# Nanobody design review: lactonase family protein

The target was a lactonase family protein, possibly a single domain of it.

Target sequence: MAVSPDGRFVWTATRGEDVLSVFAVEGEGKELTPLTTVPCGGRWPRAITESDGVLYVANERSGDVTWFALDPGTGVPRRAGSVPVTAASCVAVG

Starting nanobody, numbered sequentially along the chain: QVQLVESGGSLVQPGGSLRLSCAASGRTSSILLSGWFRQAPGKEREFVAAIKWSDGSTNYADSAKGRFTLSRDNTKNTVYLQMNSLKPDDTAVYYCAAIVLITTGGSTVIVAYWGQGTQVTVSS

Folding the sequences together gives this model.
């Protein structure tokens, strides 16, 4: 799970369905309202992190890292690229 | 535990060229990939180019293809962005980034490191 720095959005990744879900934070932080889903760009998203408006996804079964530009007004991820990651280059995949 | 220092940002005329450098120090052997993003005032941070540390393979945004070339000097832990045919729309602060995957106790965490940025201005 990742939270936007301003607290307005939450992103989650769903393994199996292999999607990223976007939620709006409402009710003074007490409610999550589903907004949309987008493909995670790979299979079995194991980890996600947000840093400076970019969402990074480590996809275990497809062996890649994908990244997405985040719309600052809507939180919607737009796919911006990917790189293959083998087990040898991801030494600590456990 | 990775430090990134950018250099090479400058004022150039349209059609000009510029070479940016990003020197990595610290635990550089753990870097999975590094590359460049850019941000113009009032805009979102935009992906430009990335290079995989293990094999040097590259990935480019559509806006960079055919004009920018990303390379790595394997002896200096430094990546370079060669920018040719520069346009006013390329004006931005260019940030170097590096991604490390950390697995501890069966959990995987992505860590992103950023430099402080270098200004590129393309203007007459």
């Amino acid at each position: 799970m990742a939270v936007s720095p301003d607290g307005r959005f939450v992103w989650t990744a769903t393994r199996g369905e292999d999607v990223l879900s976007v939620f709006a934070v409402e009710g003074e932080g007490k409610e999550l309202t589903p907004l949309t889903t987008v493909p995670c760009g790979g299979r079995w998203p194991r980890a996600i992190t947000e840093s400076d408006g970019v969402l990074y996804v480590a996809n275990e079964r497809s062996g890649d890292v994908t990244w997405f530009a985040l719309d600052p007004g809507t939180g919607v991820p737009r796919r911006a690229g990917s790189v293959p990651v083998t087990a040898a280059s991801c030494v600590a995949v456990g | 535990q990775v430090q990134l220092v950018e250099s090479g940002g400058s004022l150039v005329q349209p059609g000009g060229s510029l070479r940016l450098s990003c020197a990595a120090s610290g635990r550089t052997s753990s870097i999975l990939l590094s590359g460049w993003f850019r941000q113009a005032p009032g805009k979102e941070r935009e992906f430009v180019a990335a290079i995989k540390w293990s094999d040097g393979s590259t990935n480019y945004a559509d806006s960079a293809k055919g004009r920018f070339t990303l390379s790595r000097d394997n002896t200096k832990n430094t990546v370079y962005l060669q920018m040719n045919s520069l346009k006013p729309d390329d004006t931005a602060v260019y940030y170097c980034a590096a991604i490390v995957l950390i697995t501890t106790g069966g959990s995987t965490v992505i860590v992103a490191y950023w430099g402080q940025g270098t200004q590129v201005t393309v203007s007459s």

All structures and binding outcomes here were predicted by computation, not measured.

## CDR1, CDR2 and the CDR3 contact around target Ala47

The first trial applied L33F and I110L to the starting design, the initial baseline. Binder Leu33 in CDR1 rested on target Val83, while Ile110 in CDR3 lay across Ala47, Ile48, Thr49, Tyr56, Val57 and Ala58. The variant ranked lower and could not be placed reliably on the target. Both swaps kept hydrophobic character, so shape may have been the problem.

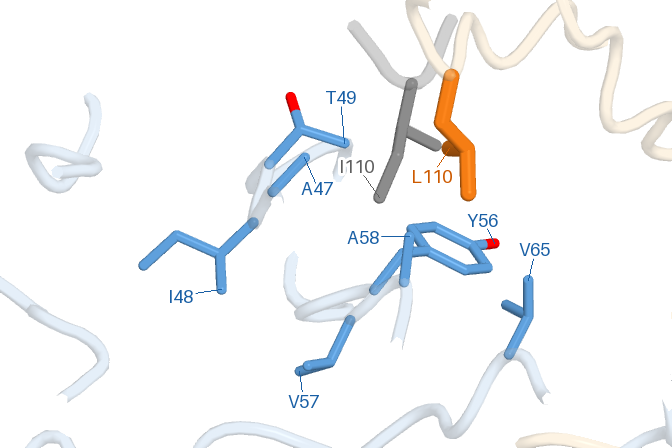
I110L overlaid on the baseline pose near target Ala47, Thr49 and Tyr56, with the old side chain gray, the new one orange and target residues blue. These views use one predicted model apiece and draw its polar contacts as dashes; the description keeps to bonds found in a majority of the models.

Next came L33Y and K52R. Beside the contact of binder Leu33 with target Val83, Lys52 in CDR2 leaned on the same valine and hydrogen-bonded to the Pro84 backbone. The pair was expected to hurt. No dependable pose emerged, perhaps because larger side chains crowded that shared surface.

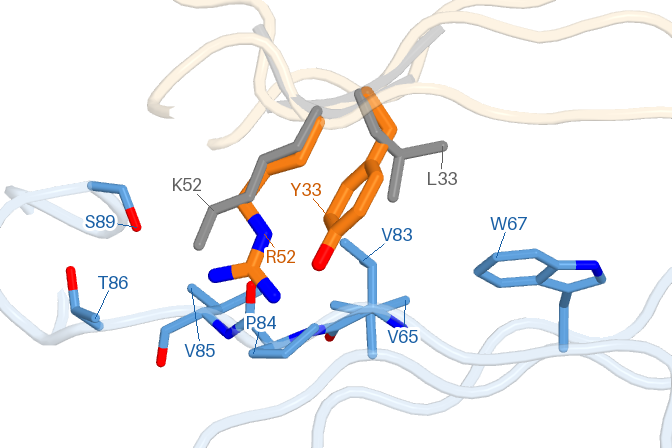
L33Y and K52R overlaid on the baseline pose near target Trp67, Val83 and Pro84.

G106Y and I110W changed binder Gly106, which only grazed target Arg46 and Gly94, and the broadly engaged Ile110. The modelled interface deteriorated. With the pose uncertain, the cause was unclear, though glycine can allow loop conformations that tyrosine disfavors.

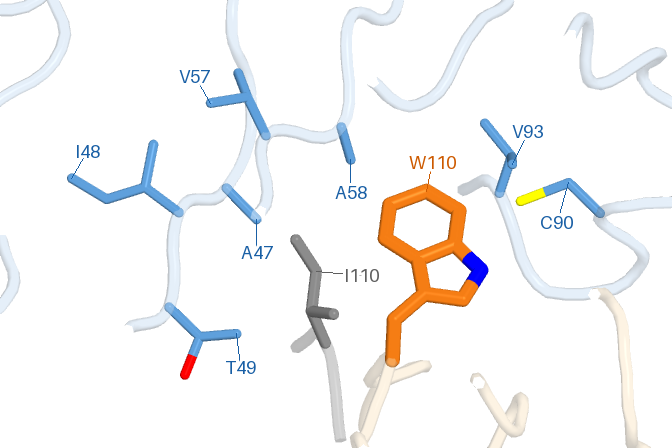
I110W overlaid on the baseline pose near target Ala47, Thr49 and Ala58.

T103I and I110Y replaced binder Thr103, at the fringe of target Val93 and Gly94, and Ile110 on its patch around Ala47. This design ranked lower, again without a settled placement. An aromatic ring may not have fitted where isoleucine did.

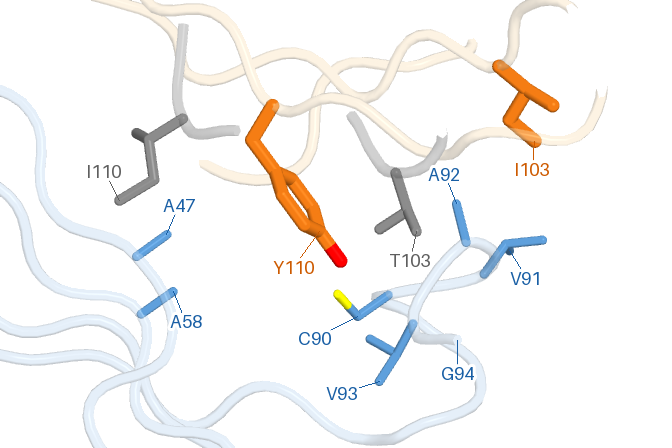
I110Y and T103I overlaid on the baseline pose near target Ala47, Ala58 and Val93.

L32I and N59H altered binder Leu32, which sat against target Val85, and Asn59, which hydrogen-bonded to the Ser82 backbone. They were expected to hurt. The model gave no trustworthy pose, leaving open whether the altered branching or the replaced hydrogen-bonding group mattered.

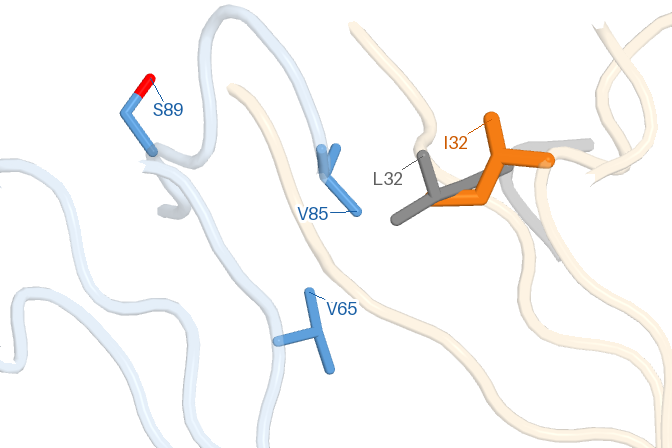
L32I beside target Val65, Val85 and Ser89.

L32D and L33S put polar groups in place of the binder leucines covering target Val85 and Val83. The modelled interface deteriorated. No clear pose remained, plausibly because aspartate and serine are costly to bury against valines.

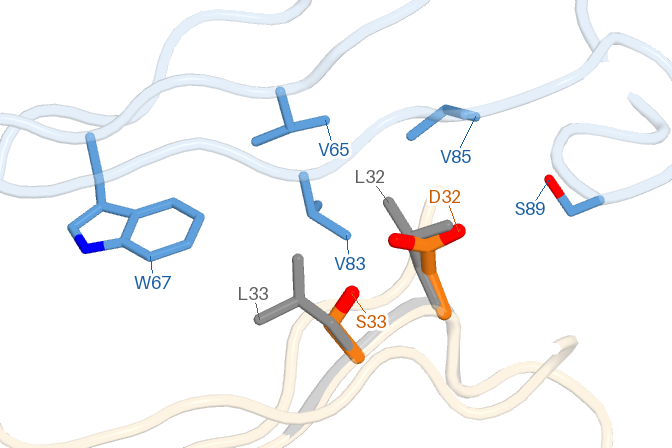
L32D and L33S overlaid on the baseline pose near target Val83 and Val85.

## CDR3 and the target strand from Val91 to Val93

T103F and I110L revisited binder Thr103, in marginal contact with target Val93 and Gly94, and Ile110, spread over the Ala47 patch. The result ranked lower, with no reliable placement. I110L had now appeared in two losing pairs, which made it suspect without isolating it.

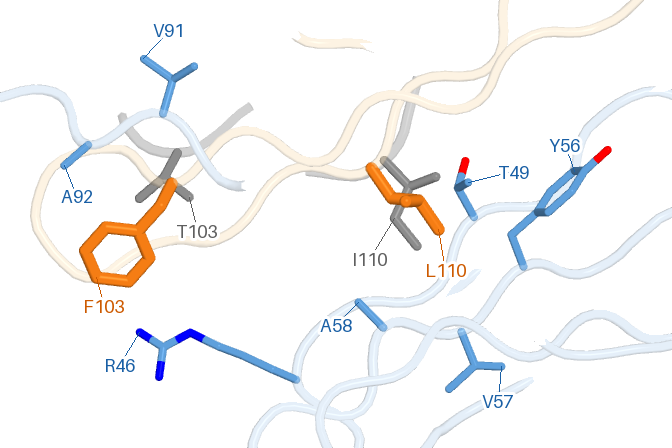
I110L and T103F with target Thr49, Tyr56, Val91 and Ala92.

T103W and A112P changed two lightly engaged binder residues: Thr103 near target Val93 and Gly94, and Ala112 near Ser51 and Tyr56. The modelled interface improved greatly, and this design became the baseline. Trp103 lay against target Cys90, and its backbone hydrogen-bonded to the backbones of Val91 and Val93. Pro112 met target Thr49 and Ser51, where binder Ile110 gave up its packing against Thr49. Binder Leu101, Ile102 and Glu44 gained contacts with target Val85, Val93 and Pro72, respectively. CDR3 appeared to pair with the target strand, possibly helped by proline's rigidity, but neither swap could be credited alone.

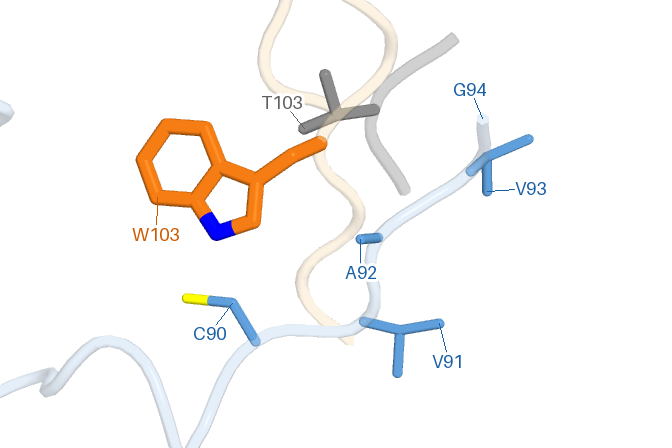
T103W beside target Cys90, Val91 and Val93.

I110V and P112A then trimmed two binder side chains. Ile110 touched target Ala47, Tyr56, Val57 and Ala58 and made a backbone hydrogen bond to Thr49, while Pro112 covered Thr49 and Ser51. The variant ranked far lower and had no dependable pose. Trp103 was therefore not enough to offset these swaps, which may have left the patch underfilled.

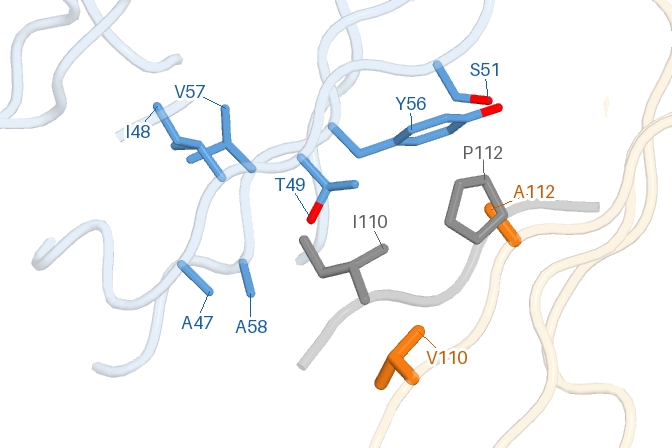
I110V and P112A overlaid on the baseline pose near target Ala47, Thr49, Ser51 and Tyr56.

## Contacts around target Val85, Ala47 and Trp67

L32Q and T108I replaced binder Leu32, on target Val85, and Thr108, on Arg46 and Ala47. Together they were expected to hurt badly. The placement became uncertain; a polar amide against valine was one plausible cause.

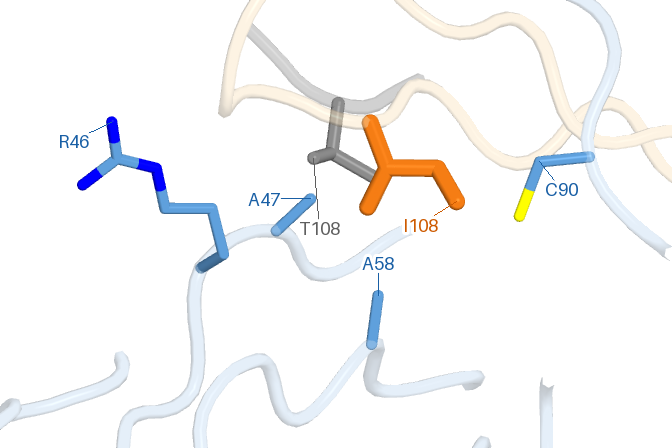
T108I overlaid on the baseline pose near target Arg46 and Ala47.

K52H and I110Y introduced rings at binder Lys52, which engaged target Val83 and Pro84, and at Ile110, on the Ala47 patch. The modelled interface deteriorated sharply, and no firm pose was found. Histidine may have lacked lysine's reach, and tyrosine was again a questionable fit.

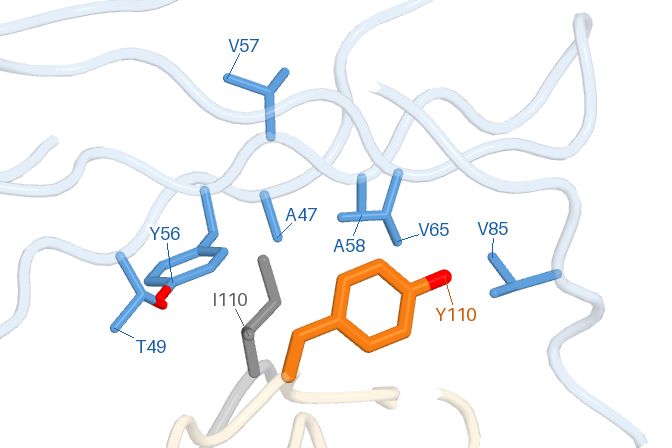
I110Y beside target Ala47, Tyr56 and Ala58.

S54T and I110N changed binder Ser54 in CDR2, which just brushed target Ser89, and Ile110 on the same patch. This design ranked far lower and could not be positioned with confidence. Asparagine on a largely nonpolar surface seemed the likelier liability.

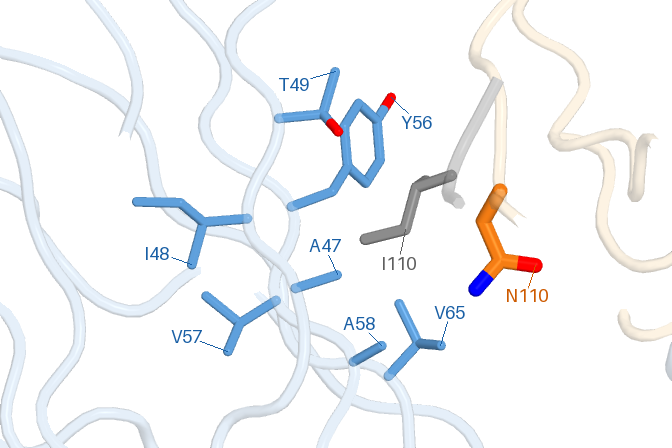
I110N overlaid on the baseline pose near target Ala47, Tyr56 and Val57.

L32S and W103Y exchanged binder Leu32, on target Val85, and Trp103, which touched Cys90 and paired with Val91 and Val93. The swaps were expected to hurt considerably. Ser32 only skimmed target Ser89, and Tyr103 lay against Ala87 without the backbone pairing. Binder Lys52 and Thr104 lost their packing on target Val83 and Val93, although Ile110 and Pro112 gained contacts with Thr49 and Tyr56. Those gains apparently could not repay the lost strand pairing and valine cover.

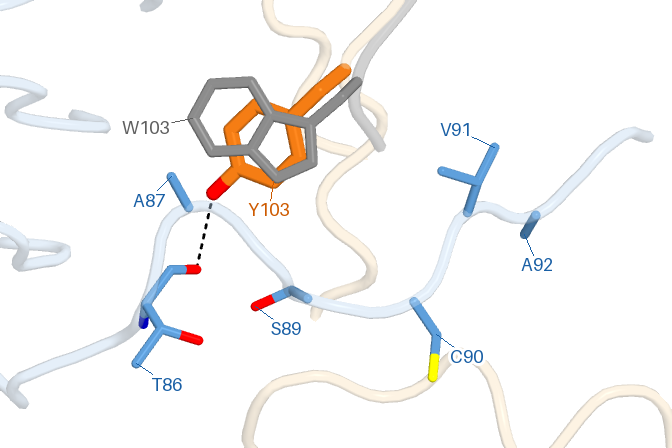
W103Y beside target Ala87, Cys90 and Val91.

A50E and A97I enlarged binder Ala50, which sat on target Trp67, and Ala97, at the edge of Tyr56. The modelled interface deteriorated greatly. No credible pose resulted, possibly because a charged glutamate was forced against the tryptophan ring.

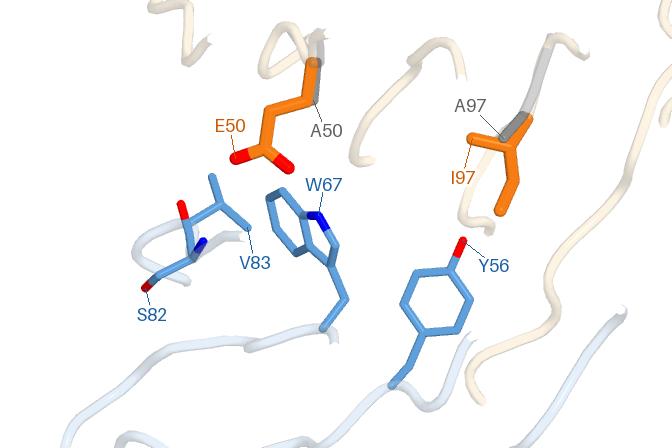
A50E and A97I overlaid on the baseline pose near target Tyr56 and Trp67.

## The target stretch from Val83 to Val93

L33V and S54D altered binder Leu33, by then against target Trp67 and Val83, and Ser54, still at the margin of Ser89. The variant ranked higher and became the baseline. Val33 kept the Val83 contact, and Asp54 hydrogen-bonded to target Thr86 and Ser89. Binder Leu32, Lys52 and Ile99 gained packing against target Val83, Pro84 and Val65, respectively. The binder lost the Lys52 hydrogen bond to target Pro84, the Glu44 contact with Pro72 and the Trp103 contact with Cys90. A carboxylate suits hydroxyl partners, and the smaller valine may have let its neighbors settle closer, but the two effects were not separated.

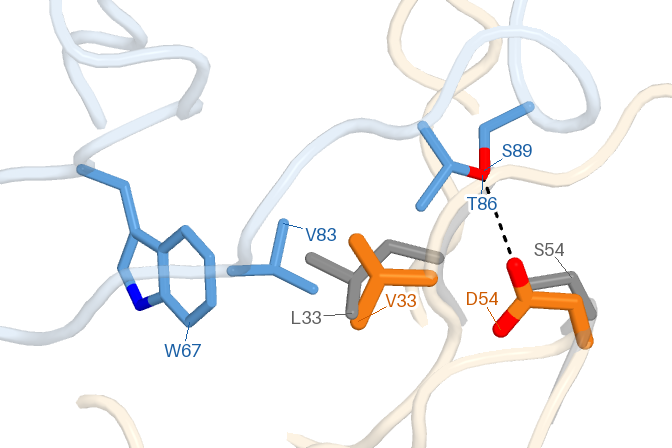
L33V and S54D beside target Val83, Thr86 and Ser89.

K52D and W103Y replaced binder Lys52, lying on target Val83 and Pro84, and Trp103, paired with Val91 and Val93. The design ranked far lower. The new aspartate hardly reached target Pro84, and Tyr103 only grazed Cys90 and Val93. Binder Asp54 lost its bond to target Ser89, and Ile99 left Val65. Strand pairing had vanished in both Tyr103 variants, suggesting that tryptophan helped position the backbone.

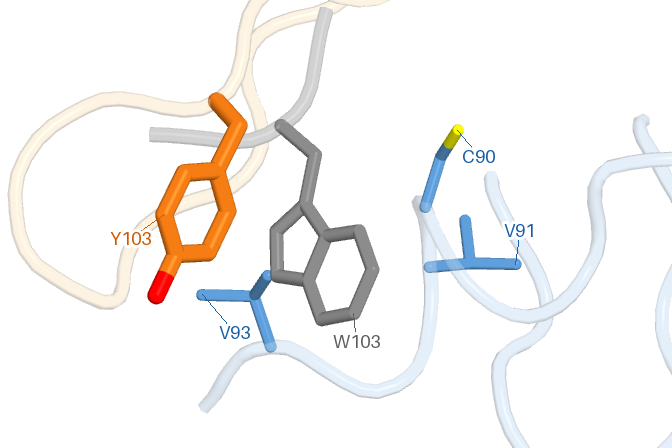
W103Y beside target Cys90, Val91 and Val93.

K52M and I102W changed binder Lys52, on target Val83 and Pro84, and Ile102, on Val93. They were expected to hurt. Met52 retained only Val83, and Trp102 made no consistent contact. Binder Trp103 regained target Cys90, but Leu32 lost Val65 and Val83, and Asp54 lost its bond to Thr86. The added bulk apparently offered nothing to offset this loosening.

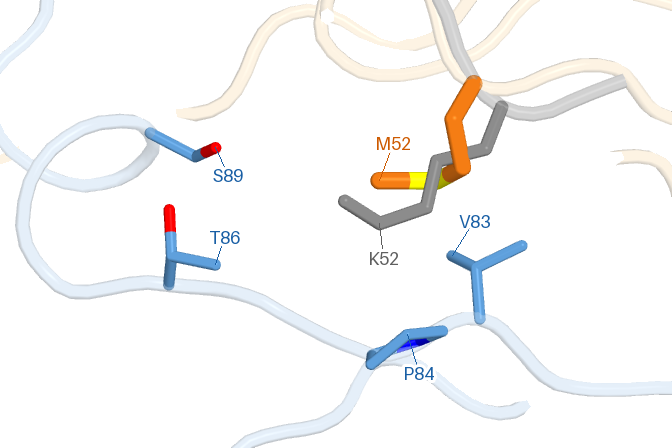
K52M beside target Val83, Pro84 and Thr86.

## The overall best design

The best design carried L33V, S54D, T103W and A112P. It ranked far higher than the start, with moderate confidence in its predicted interface.

Final sequence: QVQLVESGGSLVQPGGSLRLSCAASGRTSSILVSGWFRQAPGKEREFVAAIKWDDGSTNYADSAKGRFTLSRDNTKNTVYLQMNSLKPDDTAVYYCAAIVLIWTGGSTVIVPYWGQGTQVTVSS

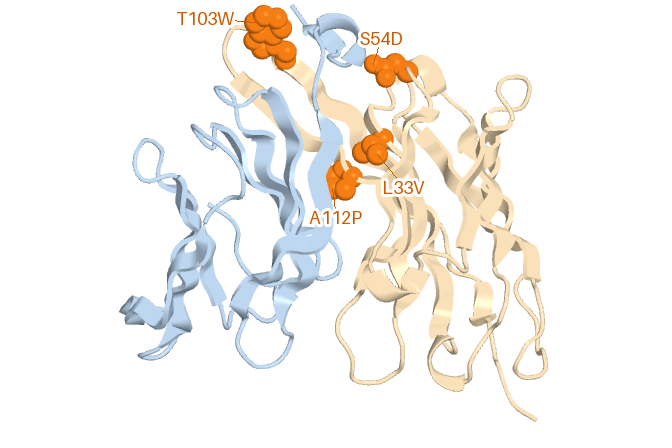
The whole final complex, with the target pale blue, the binder pale orange and side chains that differ from the start as orange spheres.

## What the target wants from a binder

The predictions favored a CDR3 whose backbone paired with target Val91 and Val93, with tryptophan at binder position 103 and aliphatic Leu101 and Ile102 beside it. They also favored Ile110 over target Ala47, Tyr56, Val57 and Ala58, and Pro112 against Thr49 and Ser51.

Around target Val83 to Val85, the preferred binder residues were hydrophobic Leu32, compact Val33 and long-chained Lys52, with Asp54 accepting hydrogen bonds from target Thr86 and Ser89. Small binder Ala50 stayed against target Trp67. The framework was never varied: binder Phe37 and Phe47 also covered Trp67, Glu44 formed a salt bridge with target Arg78, and Trp114 hydrogen-bonded to Ser51 and Asp52.

The predictions disfavored polar residues at binder position 32, aromatics or serine at 33, glutamate at 50, tryptophan at 102, tyrosine at 103, and every replacement tried for Lys52 or Ile110. Since all swaps came in pairs, these preferences remained inferences from combinations.